A tyrosine on an exposed strand was the landmark of this site on the target, a secretion system C-terminal sorting domain-containing protein from Bacteroidota. Around it lay other aromatic and charged side chains and a short loop. The binder was an antibody Fv. All structures and binding effects described here were predicted by a model, and none was measured.

Target sequence: MDYKLNNYPNPFNESTVIEATIPENTSGEIIITDVTGKQVQRVVLSTSKNKVELQGNELGYGIFFYSLYINGEYIQTKKLIRIQ

Starting design: VH: DVQLQESGPSLVKPSQTLSLTCSVTGDSISRDDQSWIRKFPGNRLEYMGYVSSRGRTKYNPSLKSRISITRDTSKNQYYLDLNSVTTEDTATYYCANPHMIYWGQGTLVTVSA VL: DIVLTQSPATLSVTPGNSVSLSCRASQSVGDSLHWYQQKSHESPRLLIKFEDVKMSGIPSRFSGSGSGTDFTLSINSVETEDFGMYFCQQQDYRPWTFGGGTKLEIK

The predicted pose of the binder on its target:
């Protein structure tokens, strides 16, 4: 199954939109971590709210990872890049 | 930081169940997936599977009928059970999280009559 | 399963020289290719995630490159603490797989 996890723009400064296809009757969760593996942000997605805007000022600059979970099952991780 | 420590028997007889515990300290375990990986003699690594913070599991298909990964969040512990072992299951077993950034020091399990 | 082929199996180098370690995937894994170091009597240590992202605390002499099926870990001016095993790992297709490793040893 392709959940189409992505964010745009990437790299970004002010904001980016994280999106994924969330199957009906499931819950989506995005965990954002820094390069030490520490969680720095969490966002929730659903079938009807499959896009969430992430504000840049809630993160520092640099590279982060964001991981999609569906009903608690790890699915996929991608890079999130914030530049000035 | 997260620290992980594997524990369990170092010797298991063929046909028995290999049972290991991973004890996790540091940041909250409830937000992390717990993976098990093993390293065979000759340096071959195999990803065995994981259990999520919500109890969901995913296993390597090569092990699916023999493997069980469970957790006890009240103890910050994760468990590996591997049934019906043979000498080919002799390996160093590691637990790791999140997403294999932090690894335990590993425990050698020998399967021998 | 995706097979990751690492070459060479053993690489002998004099400290101060630079080396490149190769990992080739049997099919494209995009950028979902990660590099680990394992020194004698230690657990694996994640060096590089997503082909070229160095993890916190990894010395600047380490770098990664490549995409799709061909990936390289480079170590500029090898230091004595760098000797050990290096593994690549893909997380694009389940089951997730590791390469067979490259042993970096003193010449």

Binder residues carry H: or L: for the heavy or light chain and are numbered sequentially along each, rather than by an antibody scheme. Residues without a prefix, such as that tyrosine, Tyr74, belong to the target. Each mutant was built on the current lead, initially the starting design, and compared with it.

## Mutant 1: CDR-H1 and CDR-H2

In H:D32R + H:S52T, the aspartate had no steady contact, and the serine had hydrogen-bonded to the Gly72 backbone. The predicted result was a large improvement in binding, making this the current lead. H:Thr52 kept the bond and added packing on Tyr69, plausibly through its extra methyl group, while H:Arg32 only grazed Gly37 and Gln39. Either substitution could have contributed.

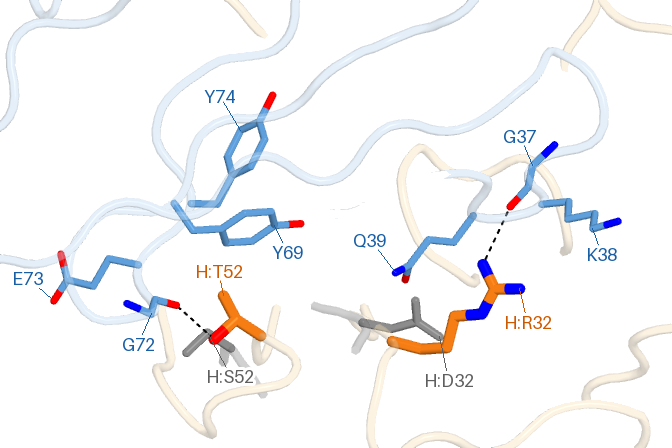
H:D32R and H:S52T near Gly37, Gln39, Tyr69 and Gly72, with old side chains gray, new ones orange and target residues blue. Dashes in these pictures mark polar contacts in a single prediction; only those that persist from model to model count as bonds in the text.

## Mutant 2: CDR-H3

H:H99W + H:Y102L replaced a histidine that brushed Ser67 and Thr77 and a tyrosine bonded to the Thr36 backbone. Predicted affinity decreased relative to the current lead. H:Trp99 lay against Phe65, Ser67, Tyr74 and Thr77, while H:Leu102 lost touch. The broader packing evidently did not offset the cost of one or both changes.

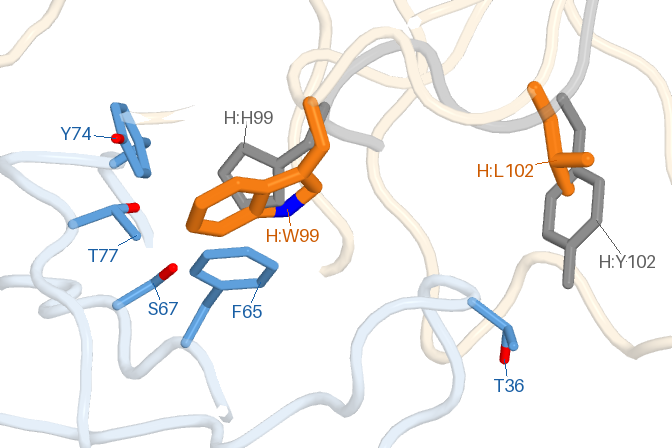
H:H99W and H:Y102L with Thr36, Phe65, Ser67, Tyr74 and Thr77.

## Mutant 3: CDR-H1 and CDR-L2

H:D33N + L:F50W altered an aspartate that hydrogen-bonded to and packed against Tyr69, and a phenylalanine resting on Phe65, Thr77 and Lys79. In the model, this left the binder holding far less tightly. No reliable pose emerged. Asparagine may have been a poorer partner for the tyrosine hydroxyl, or tryptophan too large.

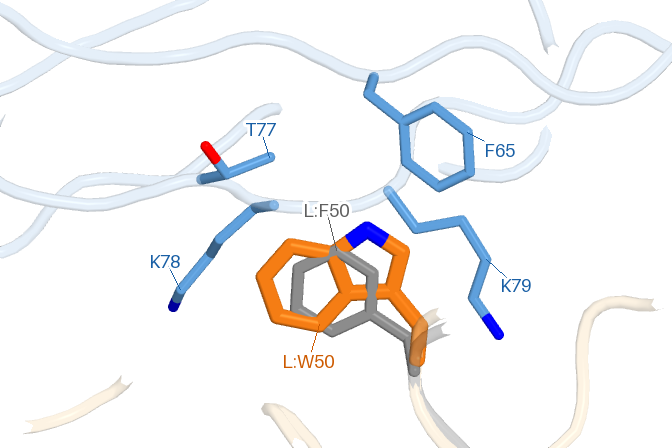
L:F50W with Phe65, Thr77, Lys78 and Lys79.

## Mutant 4: CDR-H1 and CDR-L3

H:R31N + L:R94F exchanged two arginines, the first without steady contact and the second bonded to the Tyr74 backbone. The target was expected to be held about equally tightly, so the lead stayed. H:Asn31 skimmed Gln39 and L:Phe94 made no lasting contact. A new hydrogen bond from L:Gln91 to Tyr74 may have compensated.

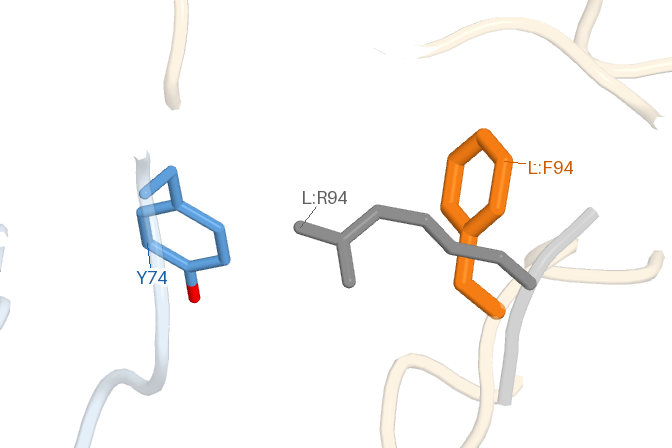
L:R94F beside Tyr74.

## Mutant 5: CDR-L2 and CDR-L3

L:V53R + L:R94K changed a valine nestled against Ile63 and Phe65, along with the arginine bonded to Tyr74. Against the current lead, the mutant was predicted to bind far more weakly, and it could not be placed with confidence. Since L:Arg94 had just proved replaceable, the likelier cause was a long, charged side chain on a hydrophobic patch near Lys79.

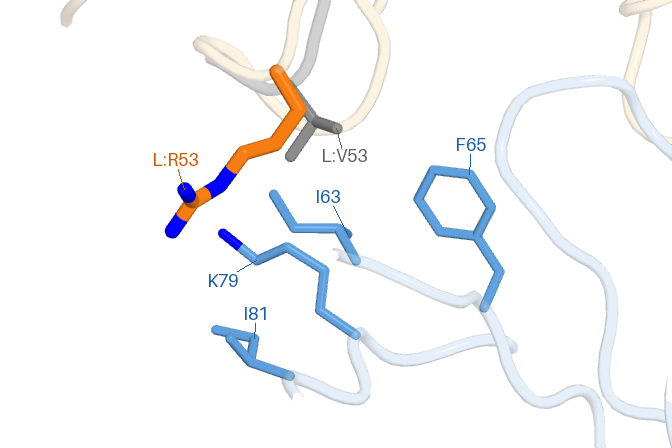
L:V53R laid onto the earlier design's pose, with Ile63, Phe65, Lys79 and Ile81.

## Mutant 6: CDR-H2 and CDR-H3

In H:R56K + H:P98M, the arginine had lain along Asn71, Gly72 and Glu73, bonding to the Asn71 backbone and forming a salt bridge with Glu73. The proline had no steady contact. The computed result was improved binding, and the mutant became the lead. H:Lys56 kept only the packing on Gly72 and Glu73, while H:Met98 reached Tyr74. Flexible, nonpolar methionine suits an aromatic ring and perhaps outweighed the lost polar bonds.

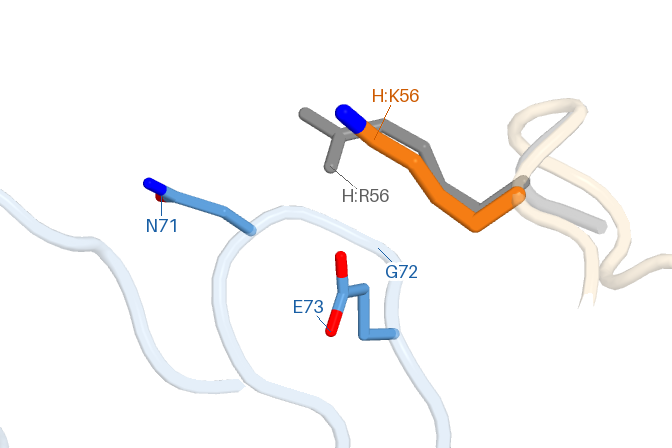
H:R56K with Asn71, Gly72 and Glu73.

## Mutant 7: CDR-H2 and CDR-H3

H:T52W + H:H99W replaced the threonine bonded to Gly72 and the histidine, which now rested on Tyr74. Predicted affinity fell far below the lead's. H:Trp52 kept the bond and covered Tyr69 and Gly72, and H:Trp99 met Phe65 and Thr77. However, H:Arg54 lost its packing on Gly72 and H:Lys56 on Glu73, suggesting that the large rings displaced their neighbours.

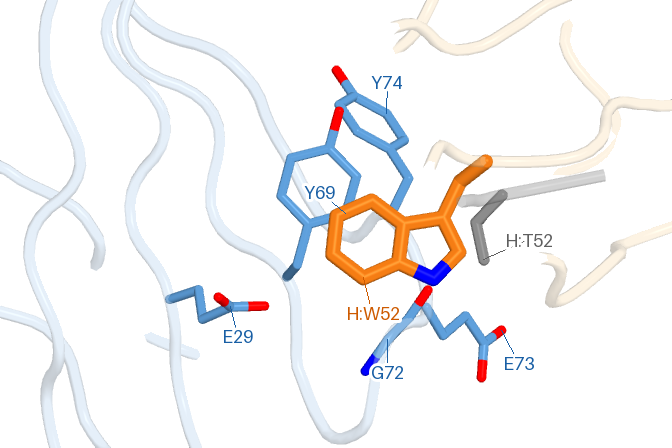
H:T52W with Glu29, Tyr69, Gly72, Glu73 and Tyr74.

## Mutant 8: CDR-L1 and CDR-L3

L:D31N + L:R94L + L:W96I changed an aspartate salt-bridged to Lys79, the arginine bonded to Tyr74 and a tryptophan packed on Tyr74. This probably left the binder much weaker, according to the model. L:Asn31 hardly reached Lys79, and neither CDR-L3 replacement held a contact. Losing the charge pair, the aromatic packing or both could explain it.

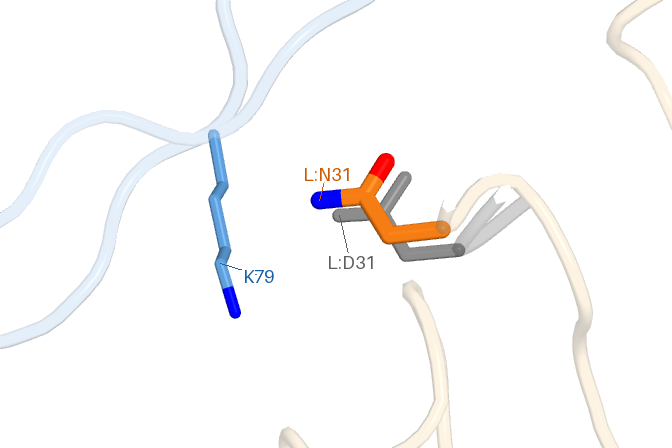
L:D31N beside Lys79.

## Mutant 9: CDR-H1 and CDR-L2

H:D33K + L:S56R altered the aspartate bonded to Tyr69 and a serine that lay on Val35 and Thr36, with a backbone-to-backbone bond to Val35. The target was predicted to be held far more weakly. H:Lys33 still touched Tyr69 but made no hydrogen bond, L:Arg56 only grazed Val35, and L:Val53 and L:Met55 left Phe65. The charge reversal was a plausible cause, though not an isolated one.

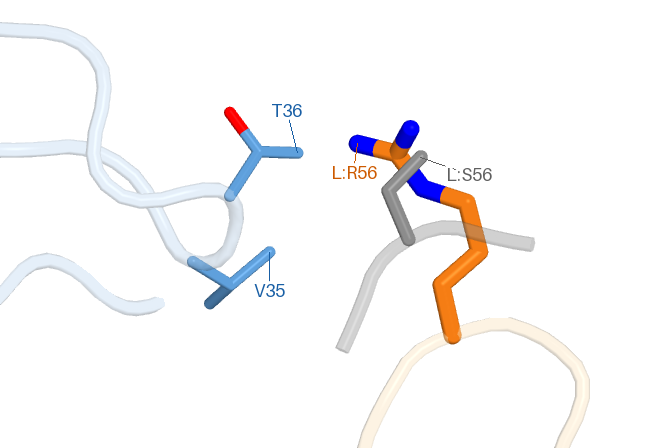
L:S56R with Val35 and Thr36.

## Mutant 10: CDR-H2 and CDR-H3

In H:S53L + H:H99F + H:M100G, only the histidine had a steady contact, with Tyr74. Against the current lead, the mutant was modelled to bind tighter, and it took over. H:Leu53 reached Ile31 and Tyr69, H:Phe99 stayed on Tyr74, and H:Gly100 had no steady partner. H:Lys58 also gained a salt bridge to Glu73. Leucine covering nonpolar surface offered one reasonable explanation among several.

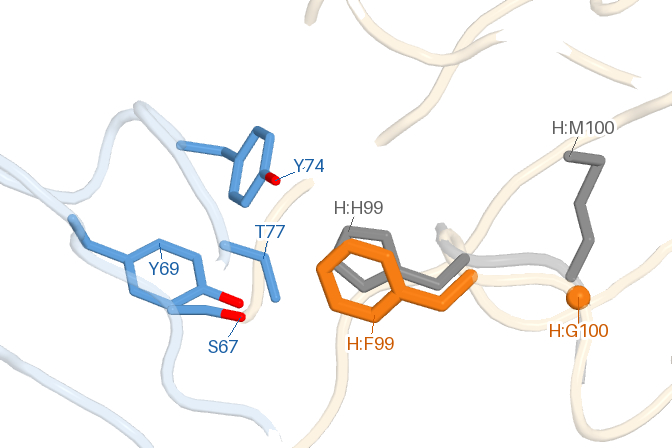
H:H99F and H:M100G with Ser67, Tyr69, Tyr74 and Thr77.

## Mutant 11: CDR-H2 and CDR-L2

H:Y50L + L:S56D replaced a tyrosine packed on Tyr74 and the serine on Val35 and Thr36. The predicted result was essentially no change in binding, and neither substitution was kept. H:Leu50 lost contact, L:Asp56 just brushed Thr36, and H:Tyr102 released Thr36. New contacts from H:Arg32 to Thr36 and Gly37, and from H:Phe99 to Thr77, may have balanced these losses.

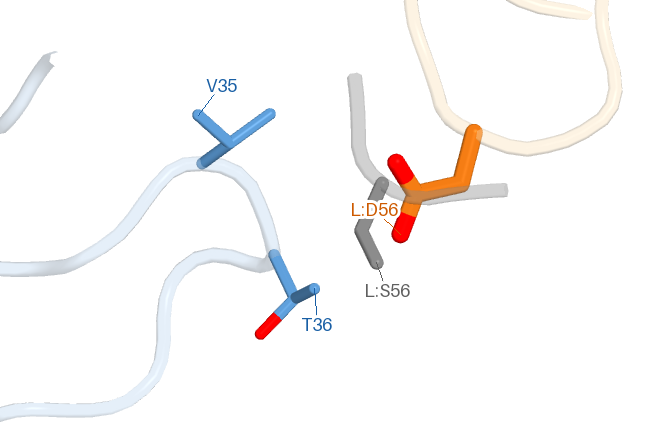
L:S56D with Val35 and Thr36.

## Mutant 12: CDR-H2 and CDR-H3

H:L53F + H:M98I exchanged the leucine on Ile31 and Tyr69 and the methionine on Tyr74. Computed affinity roughly matched that of the lead, which was retained. Both new side chains kept the same partners, suggesting that these positions accepted more than one nonpolar shape.

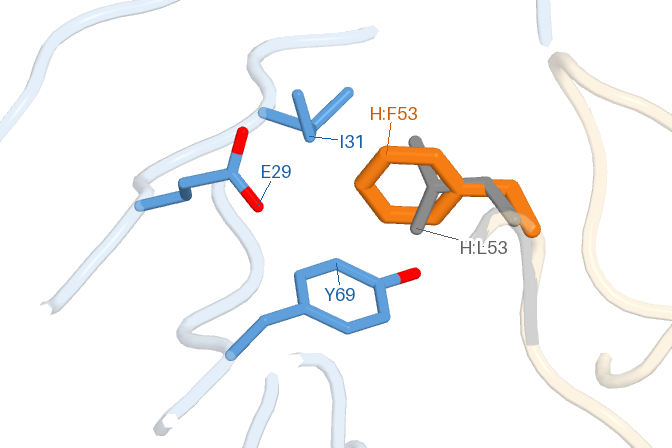
H:L53F with Glu29, Ile31 and Tyr69.

## Mutant 13: CDR-H1, CDR-H2 and CDR-L2

H:D33Y + H:Y50R + L:D52E changed the aspartate bonded to Tyr69, the tyrosine on Tyr74 and an aspartate paired with Lys79. The binder was predicted to grip far less tightly. L:Glu52 preserved its salt bridge, but H:Tyr33 packed on Tyr69 without bonding, H:Arg50 scarcely met Tyr74, and H:Arg54 lost its salt bridge to Glu29. The damage therefore seemed to lie on the heavy chain.

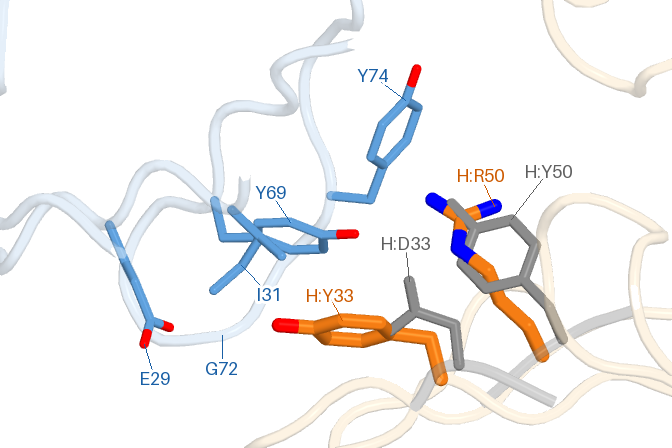
H:D33Y and H:Y50R with Glu29, Ile31, Tyr69, Gly72 and Tyr74.

## Mutant 14: CDR-H2 and CDR-H3

H:T52R + H:F99R replaced the threonine, which touched Tyr69 and Tyr74 and bonded to Gly72, and the phenylalanine on Tyr74. The target was expected to be held much more weakly, and no dependable pose was found. Long, charged side chains were probably hard to bury among these rings.

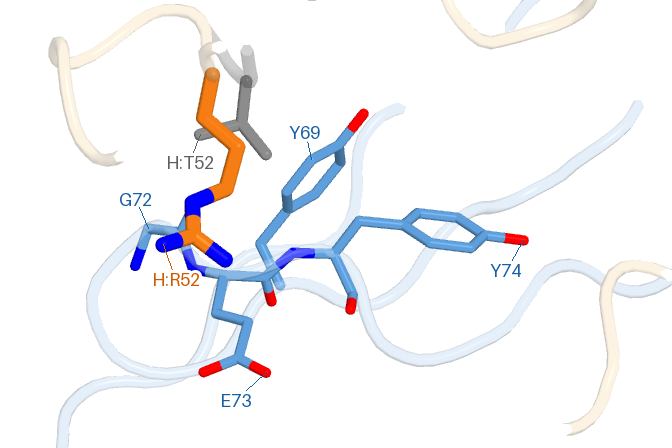
H:T52R with Tyr69, Gly72, Glu73 and Tyr74.

## Mutant 15: CDR-H3 and CDR-L2

H:F99I + L:M55Q altered the phenylalanine on Tyr74 and a methionine on Val35 and Phe65. Against the current lead, the mutant was predicted to bind tighter, and it was carried forward. H:Ile99 had no steady contact, but L:Gln55 hydrogen-bonded to the Val35 backbone. H:Arg32 engaged Thr36 and Gly37 as H:Tyr102 let go of Thr36. An amide suits exposed loop backbone, which may explain the gain, although neither substitution was tested alone.

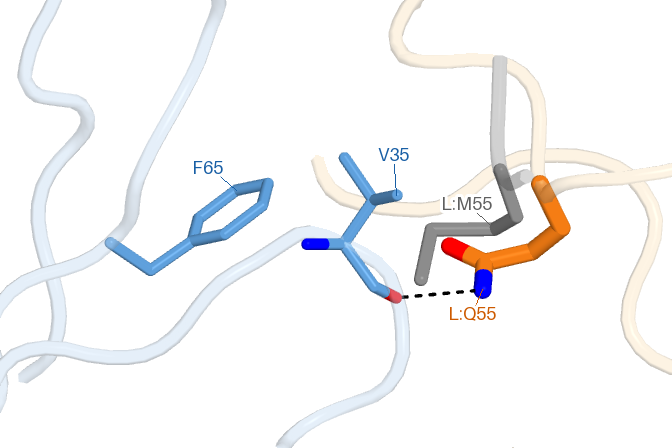
L:M55Q with Val35 and Phe65.

## Mutant 16: CDR-H1 and CDR-L2

In H:R32M + L:F50G + L:V53P, the arginine had held Thr36 and Gly37. The phenylalanine had covered Phe65 and Thr77, with a backbone bond to Lys79, and the valine had touched Ile63, Phe65 and Lys79. The modelled result was a loss of binding, so the lead stood. H:Met32 and L:Pro53 made no steady contact, L:Gly50 only grazed Lys79, and L:Asp31 lost its salt bridge. Uncovering the hydrophobic patch probably contributed.

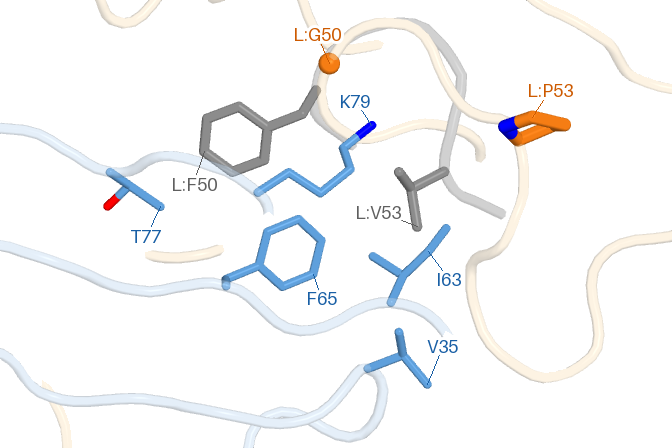
L:F50G and L:V53P with Val35, Ile63, Phe65, Thr77 and Lys79.

## Mutant 17: CDR-H2 and CDR-H3

H:T52H + H:I101L changed the threonine, bonded to Gly72 and packed on Tyr69, Glu73 and Tyr74, and an isoleucine on Thr36. Predicted affinity dropped far below the lead's. H:Leu101 kept its contact, whereas H:His52 touched only Tyr69 and Gly72 and lost the bond. H:Leu53 also left Tyr69, so a larger side chain at position 52 again appeared to disturb the loop.

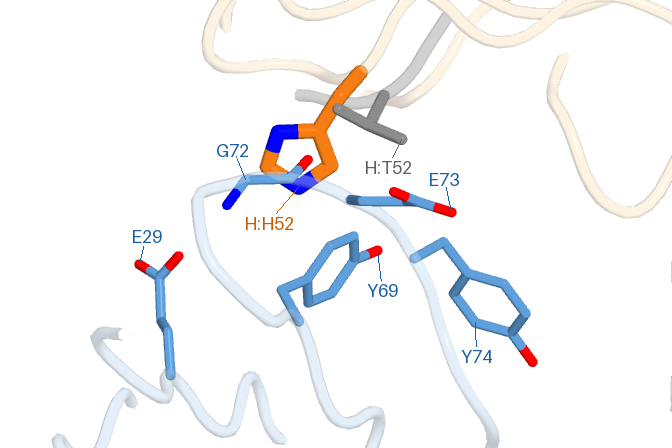
H:T52H with Glu29, Tyr69, Gly72, Glu73 and Tyr74.

## What the predictions favored

Mutant 15 was the best design overall, with a confidently modelled interface and far better predicted binding than the start. It carried H:D32R + H:S52T + H:S53L + H:R56K + H:P98M + H:H99I + H:M100G + L:M55Q.

Final design: VH: DVQLQESGPSLVKPSQTLSLTCSVTGDSISRRDQSWIRKFPGNRLEYMGYVTLRGKTKYNPSLKSRISITRDTSKNQYYLDLNSVTTEDTATYYCANMIGIYWGQGTLVTVSA VL: DIVLTQSPATLSVTPGNSVSLSCRASQSVGDSLHWYQQKSHESPRLLIKFEDVKQSGIPSRFSGSGSGTDFTLSINSVETEDFGMYFCQQQDYRPWTFGGGTKLEIK

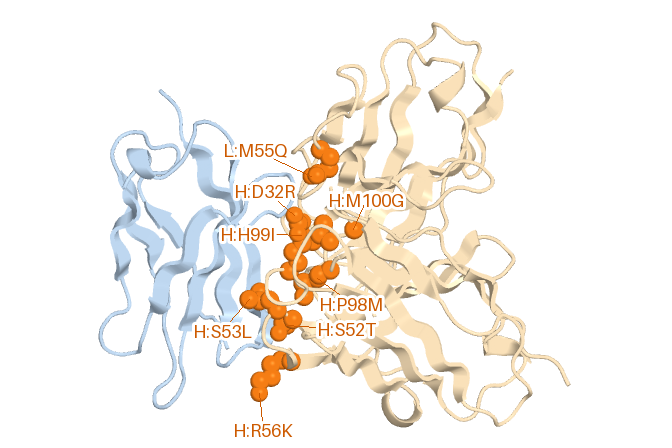
The final complex, with the target pale blue, the binder pale orange and side chains that differ from the start as orange spheres.

Around Tyr69 and Tyr74, the predictions favored aspartate at H:33 to bond with Tyr69, compact threonine at H:52 against Gly72, and nonpolar side chains at H:53 and H:98, with L:Trp96 retained on Tyr74. H:99 accepted phenylalanine or isoleucine. The Ile63 and Phe65 patch was best covered by L:Phe50 and L:Val53.

At the edges, the favored design placed the acidic L:Asp31 and L:Asp52 by Lys79, and the basic H:Arg54 and H:Lys58 by Glu29 and Glu73. H:Arg32 and L:Gln55 supplied hydrogen bonds to the backbone of Thr36 and Val35.

Because substitutions always came in groups, the warnings are inferences. The predictions argued against replacing H:Asp33, enlarging H:Thr52, putting tryptophan or arginine at H:99, and charging or stripping the side chains that covered Ile63 and Phe65.